# Designing a minibinder against Mini-ribonuclease 3

The surface to be covered on Mini-ribonuclease 3, from Bacillota, is mostly helical, with leucines, glycines and charged side chains lying close together. An 83-residue minibinder meets it with its second and third helices and the loop between them.

Target sequence: MEQNQAPLCDRGQIQMLAYAYMGDALYDAFVRDRLIRRHPGETAHQLHLRAVRVVRCGAQAKTALGILDSLTPQERDIFRRGRNAKSPTVPKNADVGEYRLATGFEALLGYLHLHGNGERLQEILALCEAQGWEDE

Starting binder sequence: MAAELRRFIRELLGNPAVSPEFRRTLRVLMEFIDDDLSPAEAEIFYDFLREAYRRASRSRFSDRRRRRRRDFRRRRRRRRRRR

Co-folded model of the target and the binder:
Amino acid sequence: MEQNQAPLCDRGQIQMLAYAYMGDALYDAFVRDRLIRRHPGETAHQLHLRAVRVVRCGAQAKTALGILDSLTPQERDIFRRGRNAKSPTVPKNADVGEYRLATGFEALLGYLHLHGNGERLQEILALCEAQGWEDE
Amino acid sequence: MAAELRRFIRELLGNPAVSPEFRRTLRVLMEFIDDDLSPAEAEIFYDFLREAYRRASRSRFSDRRRRRRRDFRRRRRRRRRRR
Repeated sequence: MEQNQAPLCDRGQIQMLAYAYMGDALYDAFVRDRLIRRHPGETAHQLHLRAVRVVRCGAQAKTALGILDSLTPQERDIFRRGRNAKSPTVPKNADVGEYRLATGFEALLGYLHLHGNGERLQEILALCEAQGWEDE
Repeated sequence: MAAELRRFIRELLGNPAVSPEFRRTLRVLMEFIDDDLSPAEAEIFYDFLREAYRRASRSRFSDRRRRRRRDFRRRRRRRRRRR
């Protein structure tokens, strides 16, 4: 399936939280891949500690804001809609504002992936890495 | 909270010394925030902008703002000389 610009309505209505569900996995996988390559001699525990600092809601929120001006208007709209999606629960240890921003960021990543925009997704992920991660 | 954040952004947009790249960021944020911004979200945006503002103006903007405020007060001509 090589459709890159299929309208959302042509594929049915996917909820913003479902996009965020996918984006969470995509970003986590991207971060793990990059950290392993950067630190090939580290143990899984050491890599886990680095990854947590990068994928936690606060870090994602800062990253998302740092790339906001590099997004298209449609991408910003997806991010905003994901941020505004009603979540049945927010983790007890999460700042609500950080959680909402992280959810919007993840919804954008999931949206790009599920709509066949893989090249754009990789561009955005590269911009996120270029912002600098607080893993050190 | 949204009103205060928009006001801060407008103040920055009114300064000709901020870079063109930072101006784009400011305009994007102005359109991105909405009136339903929670206090927690507003604080995150505000912290982000304060840090970006410091970086954009560290060597020049903050010194110019301080000088302009002093010059403005001194320009009042009714100023007592400090000596």

Every structure and outcome here comes from computational prediction, and none has been measured. The binder residues discussed lie between positions 24 and 48, and all higher numbers belong to the target. Each mutant is made from the best design so far and compared with it.

## Helix 3 and the surface around L101

Q: The binder's I44 rests against the target's G97, E98 and L101, and its F48 against L65 and G66. What do I44E and F48L do?

A: The pair is predicted to be strongly deleterious, and the binder can no longer be placed reliably. Glutamate probably sits poorly between a leucine and the acidic E98, though the smaller side chain at 48 may share the blame.

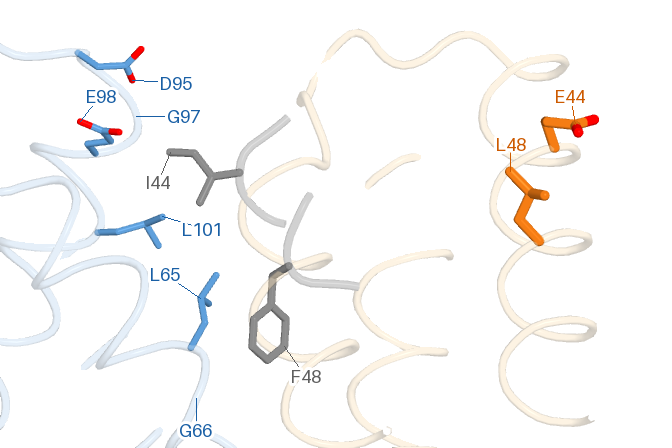
I44E and F48L laid onto the earlier pose near L65, E98 and L101, with old side chains gray, new ones orange and target residues blue. In every panel, a dashed line is a polar contact in that particular model; the text goes by what most predictions agree on, which may be fewer bonds.

Q: A40 only grazes G97. What if F48L, over L65 and G66, is paired with A40F?

A: This mutant is predicted to be deleterious, and its pose is uncertain. A ring at 40 may crowd the target's backbone, or leucine may cover L65 and G66 less fully than phenylalanine.

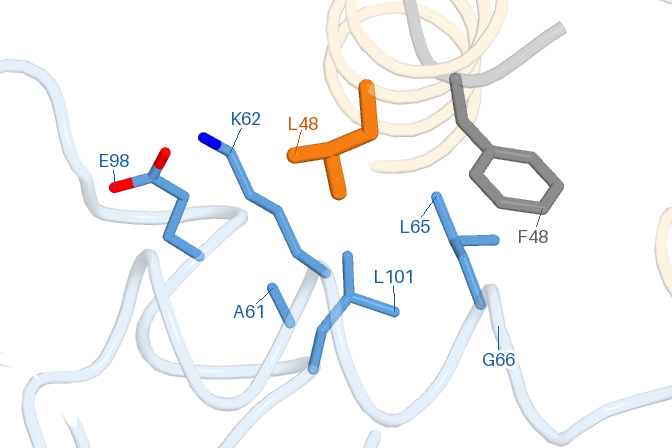
F48L beside the target's K62, L65 and G66.

Q: E41 forms salt bridges with R83 and R100, while F45 lies against L65 and L101. How do E41D and F45Q fare?

A: They are predicted to be strongly deleterious, with no dependable pose. Aspartate keeps the charge but may fall short of the arginines, and glutamine brings a polar group to two greasy side chains.

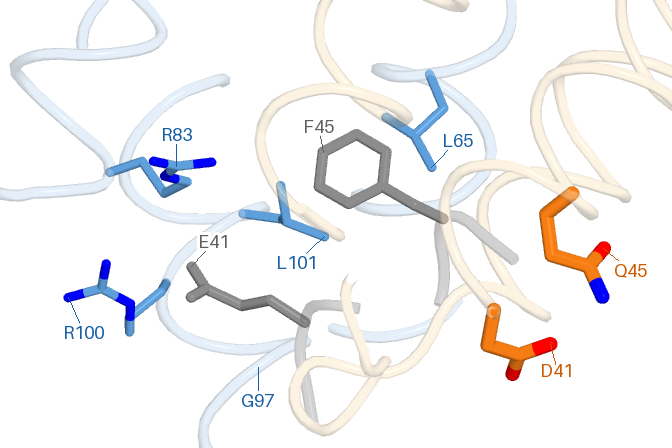
E41D and F45Q laid onto the earlier pose near L65, R83, R100 and L101.

## Helix 2, the loop and the target's leucines

Q: F32, in helix 2, touches L68, F79 and R80, while S38, in the loop, makes no lasting contact. What follows from F32L and S38I?

A: Together they are predicted to be strongly beneficial, and both are carried forward. L32 fits against L68, R76 and F79, and its backbone hydrogen-bonds to R83. I38 reaches V96 and R100, and E31 gains a salt bridge with R76. A new hydrophobic foothold and a snugger helix 2 could both contribute.

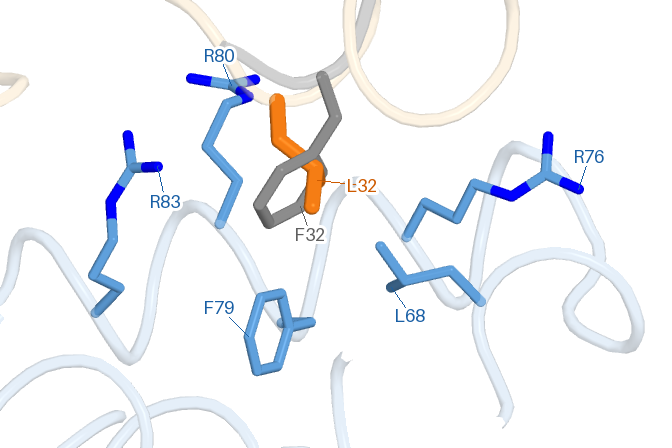
F32L among the target's L68, R76, F79, R80 and R83.

Q: L29 only brushes L65 and L68, while F45 leans on L65 and L101. What about L29F with F45A?

A: The exchange is predicted to be beneficial, and this mutant becomes the best design so far. F29 settles against L65 and L68, A45 just skims L65, and E41 now touches L101. In effect a ring moves from helix 3 to helix 2, and the small alanine may leave room for it.

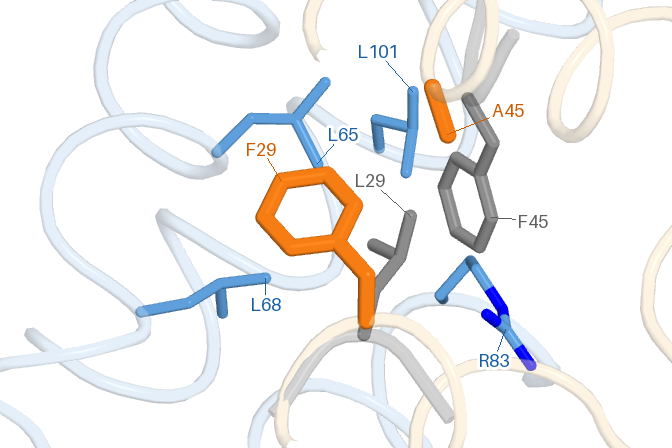
L29F and F45A near the target's L65, L68 and L101.

Q: I38 covers V96 and R100, and I44 spans G97, E98 and L101. What happens with the amides of I38Q and I44N?

A: The prediction is strongly deleterious. Q38 keeps only R100, and N44 only L101. Amides are costly to bury without hydrogen-bond partners, which may explain why both lose ground.

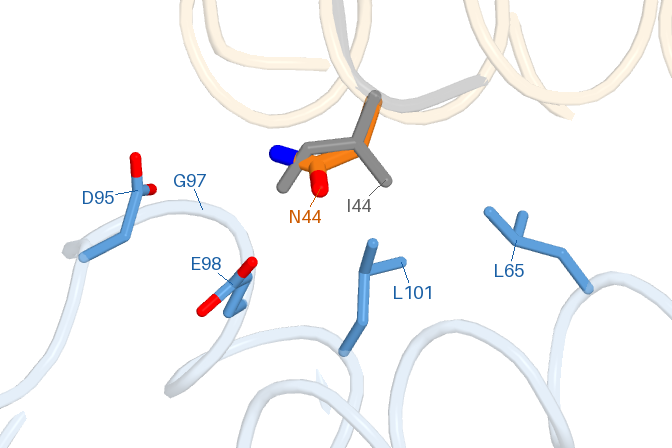
I44N near the target's G97, E98 and L101.

Q: D34, in the loop, forms a salt bridge with R83 and a hydrogen bond with N84, and F48 covers L65 and G66. What do D34Y and F48D bring?

A: This mutant is predicted to be strongly deleterious, and the binder shifts. Y34 finds no stable partner, and D48 touches only L65. A charge on this nonpolar patch is a plausible cause, perhaps compounded by the lost salt bridge.

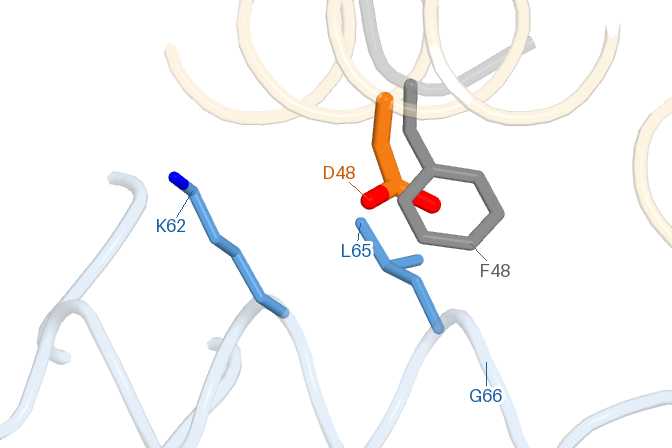
F48D beside the target's K62, L65 and G66.

Q: A40 sits at the fringe of D95, V96 and G97, and I44 lies over G97, E98 and L101. How do the large rings of A40Y and I44W fare?

A: They are predicted to be strongly deleterious, leaving the binder's position unresolved. Glycine has no side chain, so a helix can approach G97 closely, and bulky rings may prevent that.

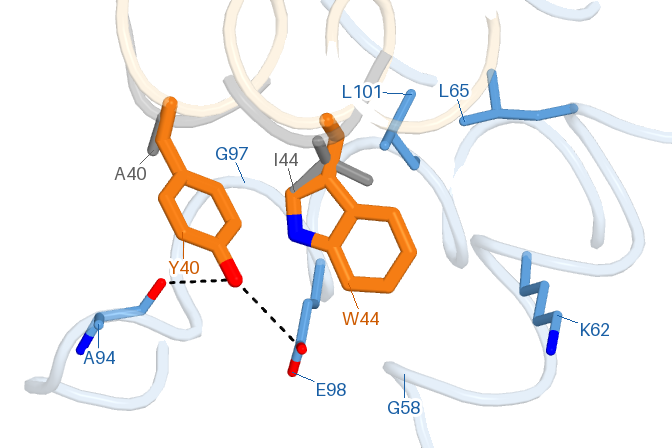
A40Y and I44W near the target's A94, G97, E98 and L101.

Q: F29 contacts L65 and L68, and A45 lightly touches L65. What comes of F29L with A45E?

A: A strongly deleterious effect is predicted, with no trustworthy pose. Leucine served at 29 while 45 was phenylalanine. Now neither position offers a ring, and an acid probably faces L65.

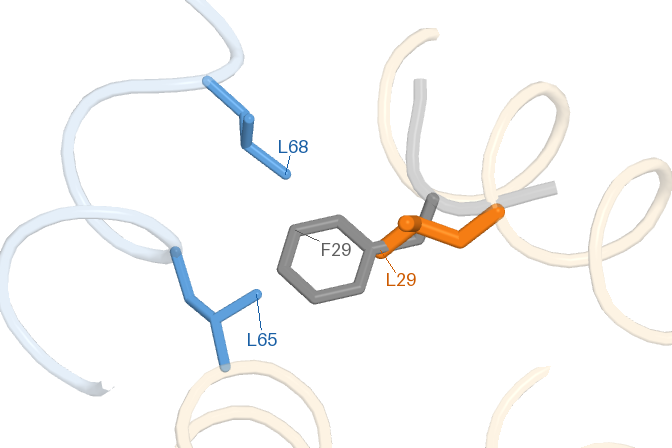
F29L laid onto the earlier pose beside L65 and L68.

Q: With I38 against V96 and R100, and A45 just reaching L65, what do I38V and A45M change?

A: The pair is predicted to be neutral and is not kept. V38 holds R100 but loses V96, while M45 makes fuller contact with L65. Elsewhere, L32 gains R80 and E41 loses L101. Both edits preserve hydrophobic character, and the small gains and losses may cancel.

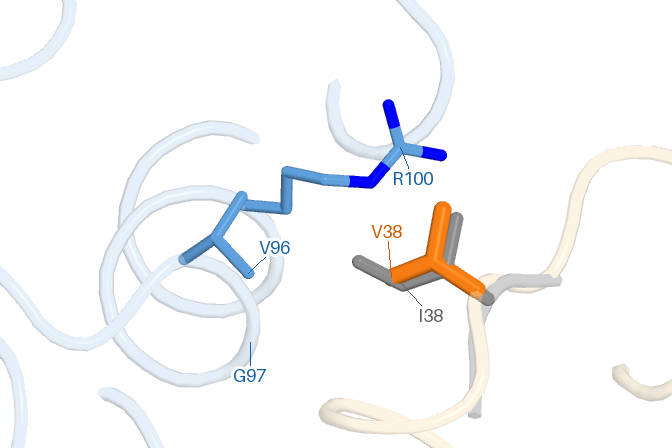
I38V near the target's V96, G97 and R100.

## Helix 2 and the surface around R76

Q: V28 nestles against L68 and R76. L32 touches L68 and F79, with its backbone bonded to R83. What is the effect of V28Y and L32E?

A: The mutant is predicted to be strongly deleterious. Y28 contacts D69 instead, and E32 keeps L68 but loses F79. New salt bridges, from E32 to R83 and D35 to R80, apparently cannot make up for the lost hydrophobic fit.

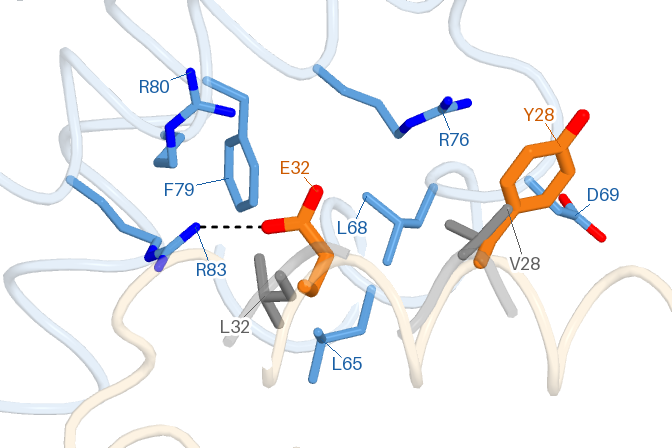
V28Y and L32E near the target's L68, D69, F79 and R83.

Q: R24 makes only glancing contact with D69, and E31 forms a salt bridge with R76. What about the conservative pair R24K and E31Q?

A: These edits are predicted to be strongly deleterious, and the pose becomes unreliable. Glutamine gives up the charge that pairs with R76, but the contacts do not readily explain so large an effect.

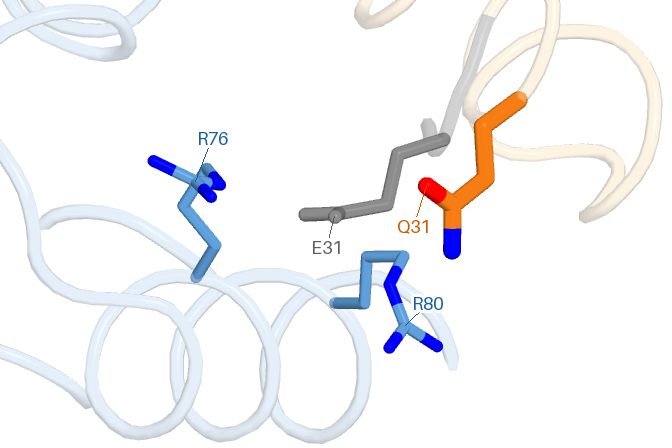
E31Q laid onto the earlier pose near R76 and R80.

## Helix 3 at G97

Q: A40 skirts D95, V96 and G97, and I44 meets G97, E98 and L101. How does the design respond to A40V and I44V?

A: The two valines are predicted to be strongly deleterious. The binder shifts, V40 has no regular contact and V44 retains only E98. I38 also loses V96 and E41 loses L101, although D35 gains a salt bridge with R80. Valine may be too short at 44, and its modest helix propensity could matter at both sites.

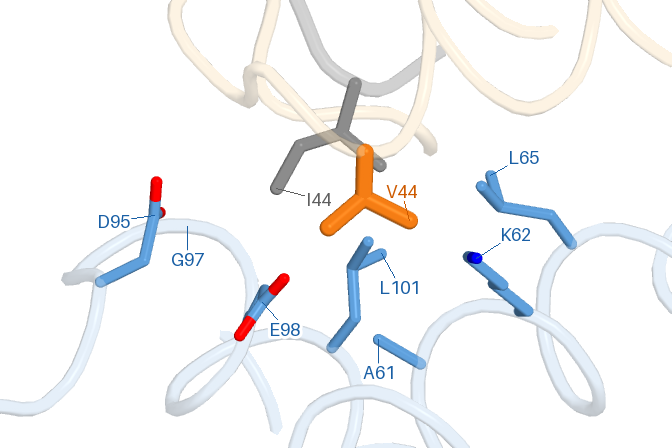
I44V near the target's G97, E98 and L101.

## Helix 2 at L68 and D69

Q: T25 hydrogen-bonds to D69, and F29 lies on L65 and L68. What do T25Y and F29Y do?

A: They are predicted to be strongly deleterious. Y25 touches L65, L68 and D69 and hydrogen-bonds to the backbone of L65, while Y29 keeps both leucines. Across the interface, however, E41 loses its close fit with G97 and R100. The added bulk may tilt helix 3 away.

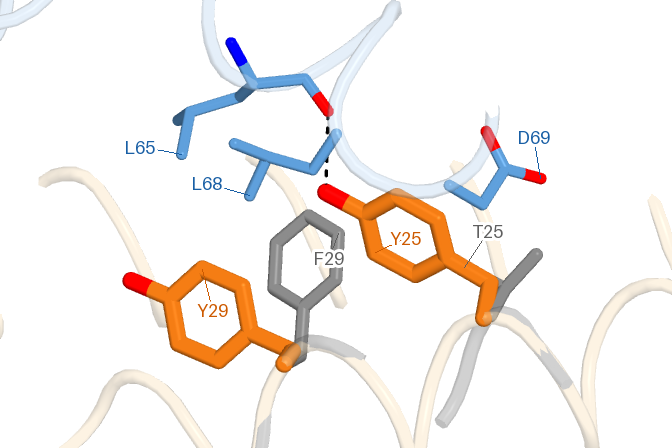
T25Y and F29Y beside the target's L65, L68 and D69.

Q: What if F29Y, over L65 and L68, comes instead with R24Y, at the edge of D69?

A: This combination is also predicted to be strongly deleterious, and no pose is well supported. Both mutants with Y29 fare poorly, hinting that a hydroxyl is unwelcome beside the leucines, but each carries another edit.

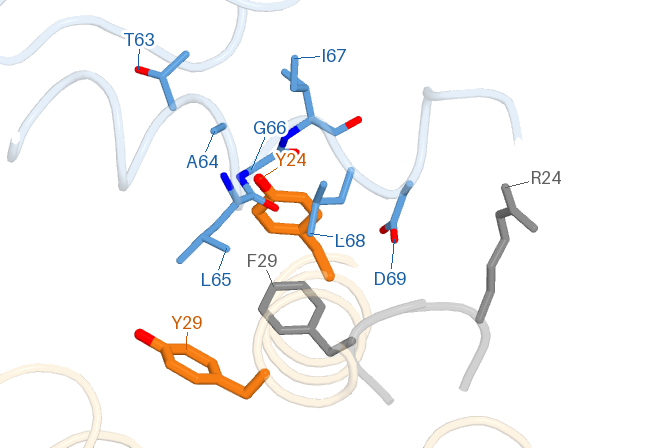
R24Y and F29Y laid onto the earlier pose near L65, L68 and D69.

## The region around R83 and R100

Q: E41 bridges R83 and R100 and touches G97 and L101, while F48 covers L65 and G66. How do E41Q and F48L turn out?

A: The outcome is predicted to be strongly deleterious, with the binder's placement in doubt. Glutamine has glutamate's reach but no charge to offer the arginines. That is a likely cost, though F48L has accompanied a decline every time it appears.

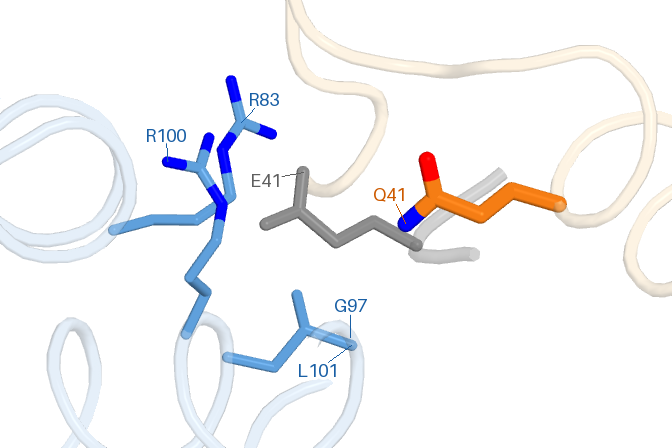
E41Q laid onto the earlier pose near R83, G97, R100 and L101.

Q: What if E41, between the two arginines, and A45, just within reach of L65, become aromatic through E41W and A45Y?

A: The mutant is predicted to be deleterious. W41 contacts R83, N84, G97, R100 and L101 and hydrogen-bonds to the backbone of G97. Y45 touches L65 and L101 and hydrogen-bonds to R83. Yet the salt bridges at 41 are gone and I38 loses V96 and R100, which probably outweighs the new contacts.

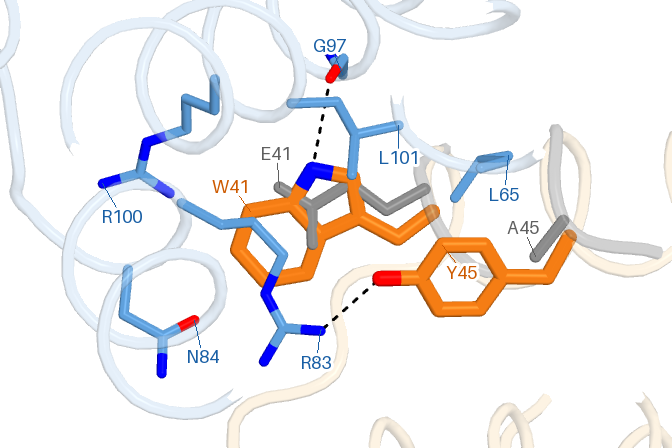
E41W and A45Y among the target's L65, R83, G97, R100 and L101.

Q: E31 pairs with R76, and D34 with R83 and N84. What follows from E31K and D34S?

A: The change is predicted to be neutral and is not carried forward. K31 puts a positive charge near R76, S34 has no consistent contact, and I38 loses V96. D36 may compensate, since it gains a salt bridge with R80 and a hydrogen bond with N84. The salt bridge at 31 thus seems dispensable, and its loss alone is unlikely to explain the result of R24K with E31Q.

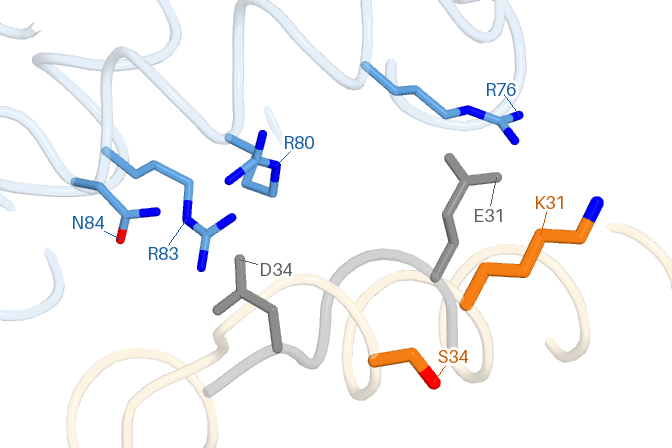
E31K and D34S near the target's R76, R80, R83 and N84.

Q: F29 sits against L65 and L68, and L37, in the loop, against R83. What do F29G and L37Q do?

A: The pair is predicted to be strongly deleterious. Q37 still touches R83, but G29 loses both leucines. Glycine probably leaves a gap and loosens helix 2, which new contacts from L32 to R76 and D34 to R80 do not appear to offset.

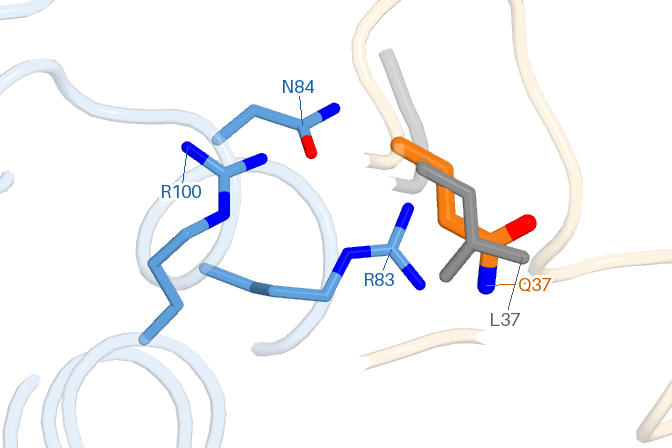
L37Q near the target's R83, N84 and R100.

## The whole interface

The best design overall carries L29F, F32L, S38I and F45A. It is predicted to be a large improvement on the start, and its interface is modelled with confidence.

Final binder sequence: MAAELRRFIRELLGNPAVSPEFRRTLRVFMELIDDDLIPAEAEIAYDFLREAYRRASRSRFSDRRRRRRRDFRRRRRRRRRRR

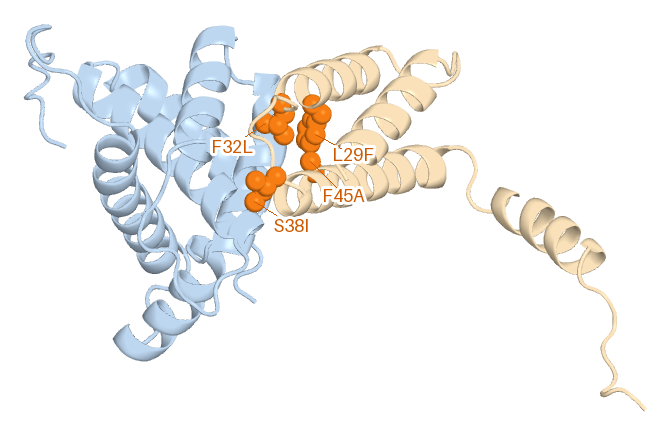
The final complex, with the target pale blue, the binder pale orange and the side chains that differ from the start as orange spheres.

Because the edits came in pairs, the preference at any single position is an inference. The predictions favor a closely fitted hydrophobic center. On helix 2, that means valine at 28, phenylalanine at 29 and leucine at 32, covering the target's L65, L68 and F79. On helix 3, it means isoleucine at 44 over G97 and L101, and phenylalanine at 48 over L65 and G66. With a ring at 29, alanine suffices at 45, and methionine appears tolerated. In the loop, a branched hydrophobic residue at 38 suits the surface by V96 and R100.

Among polar contacts, the predictions favor glutamate at 41, between R83 and R100, and retain threonine at 25 beside D69. The acids at 31 and 34 look more negotiable, at least when D36 can engage the target.

The predictions disfavor charges or amides at the hydrophobic positions, anything tried that is larger than alanine at 40, and tyrosines along helix 2. Extra contacts tend to count for little here when they disturb the fit elsewhere.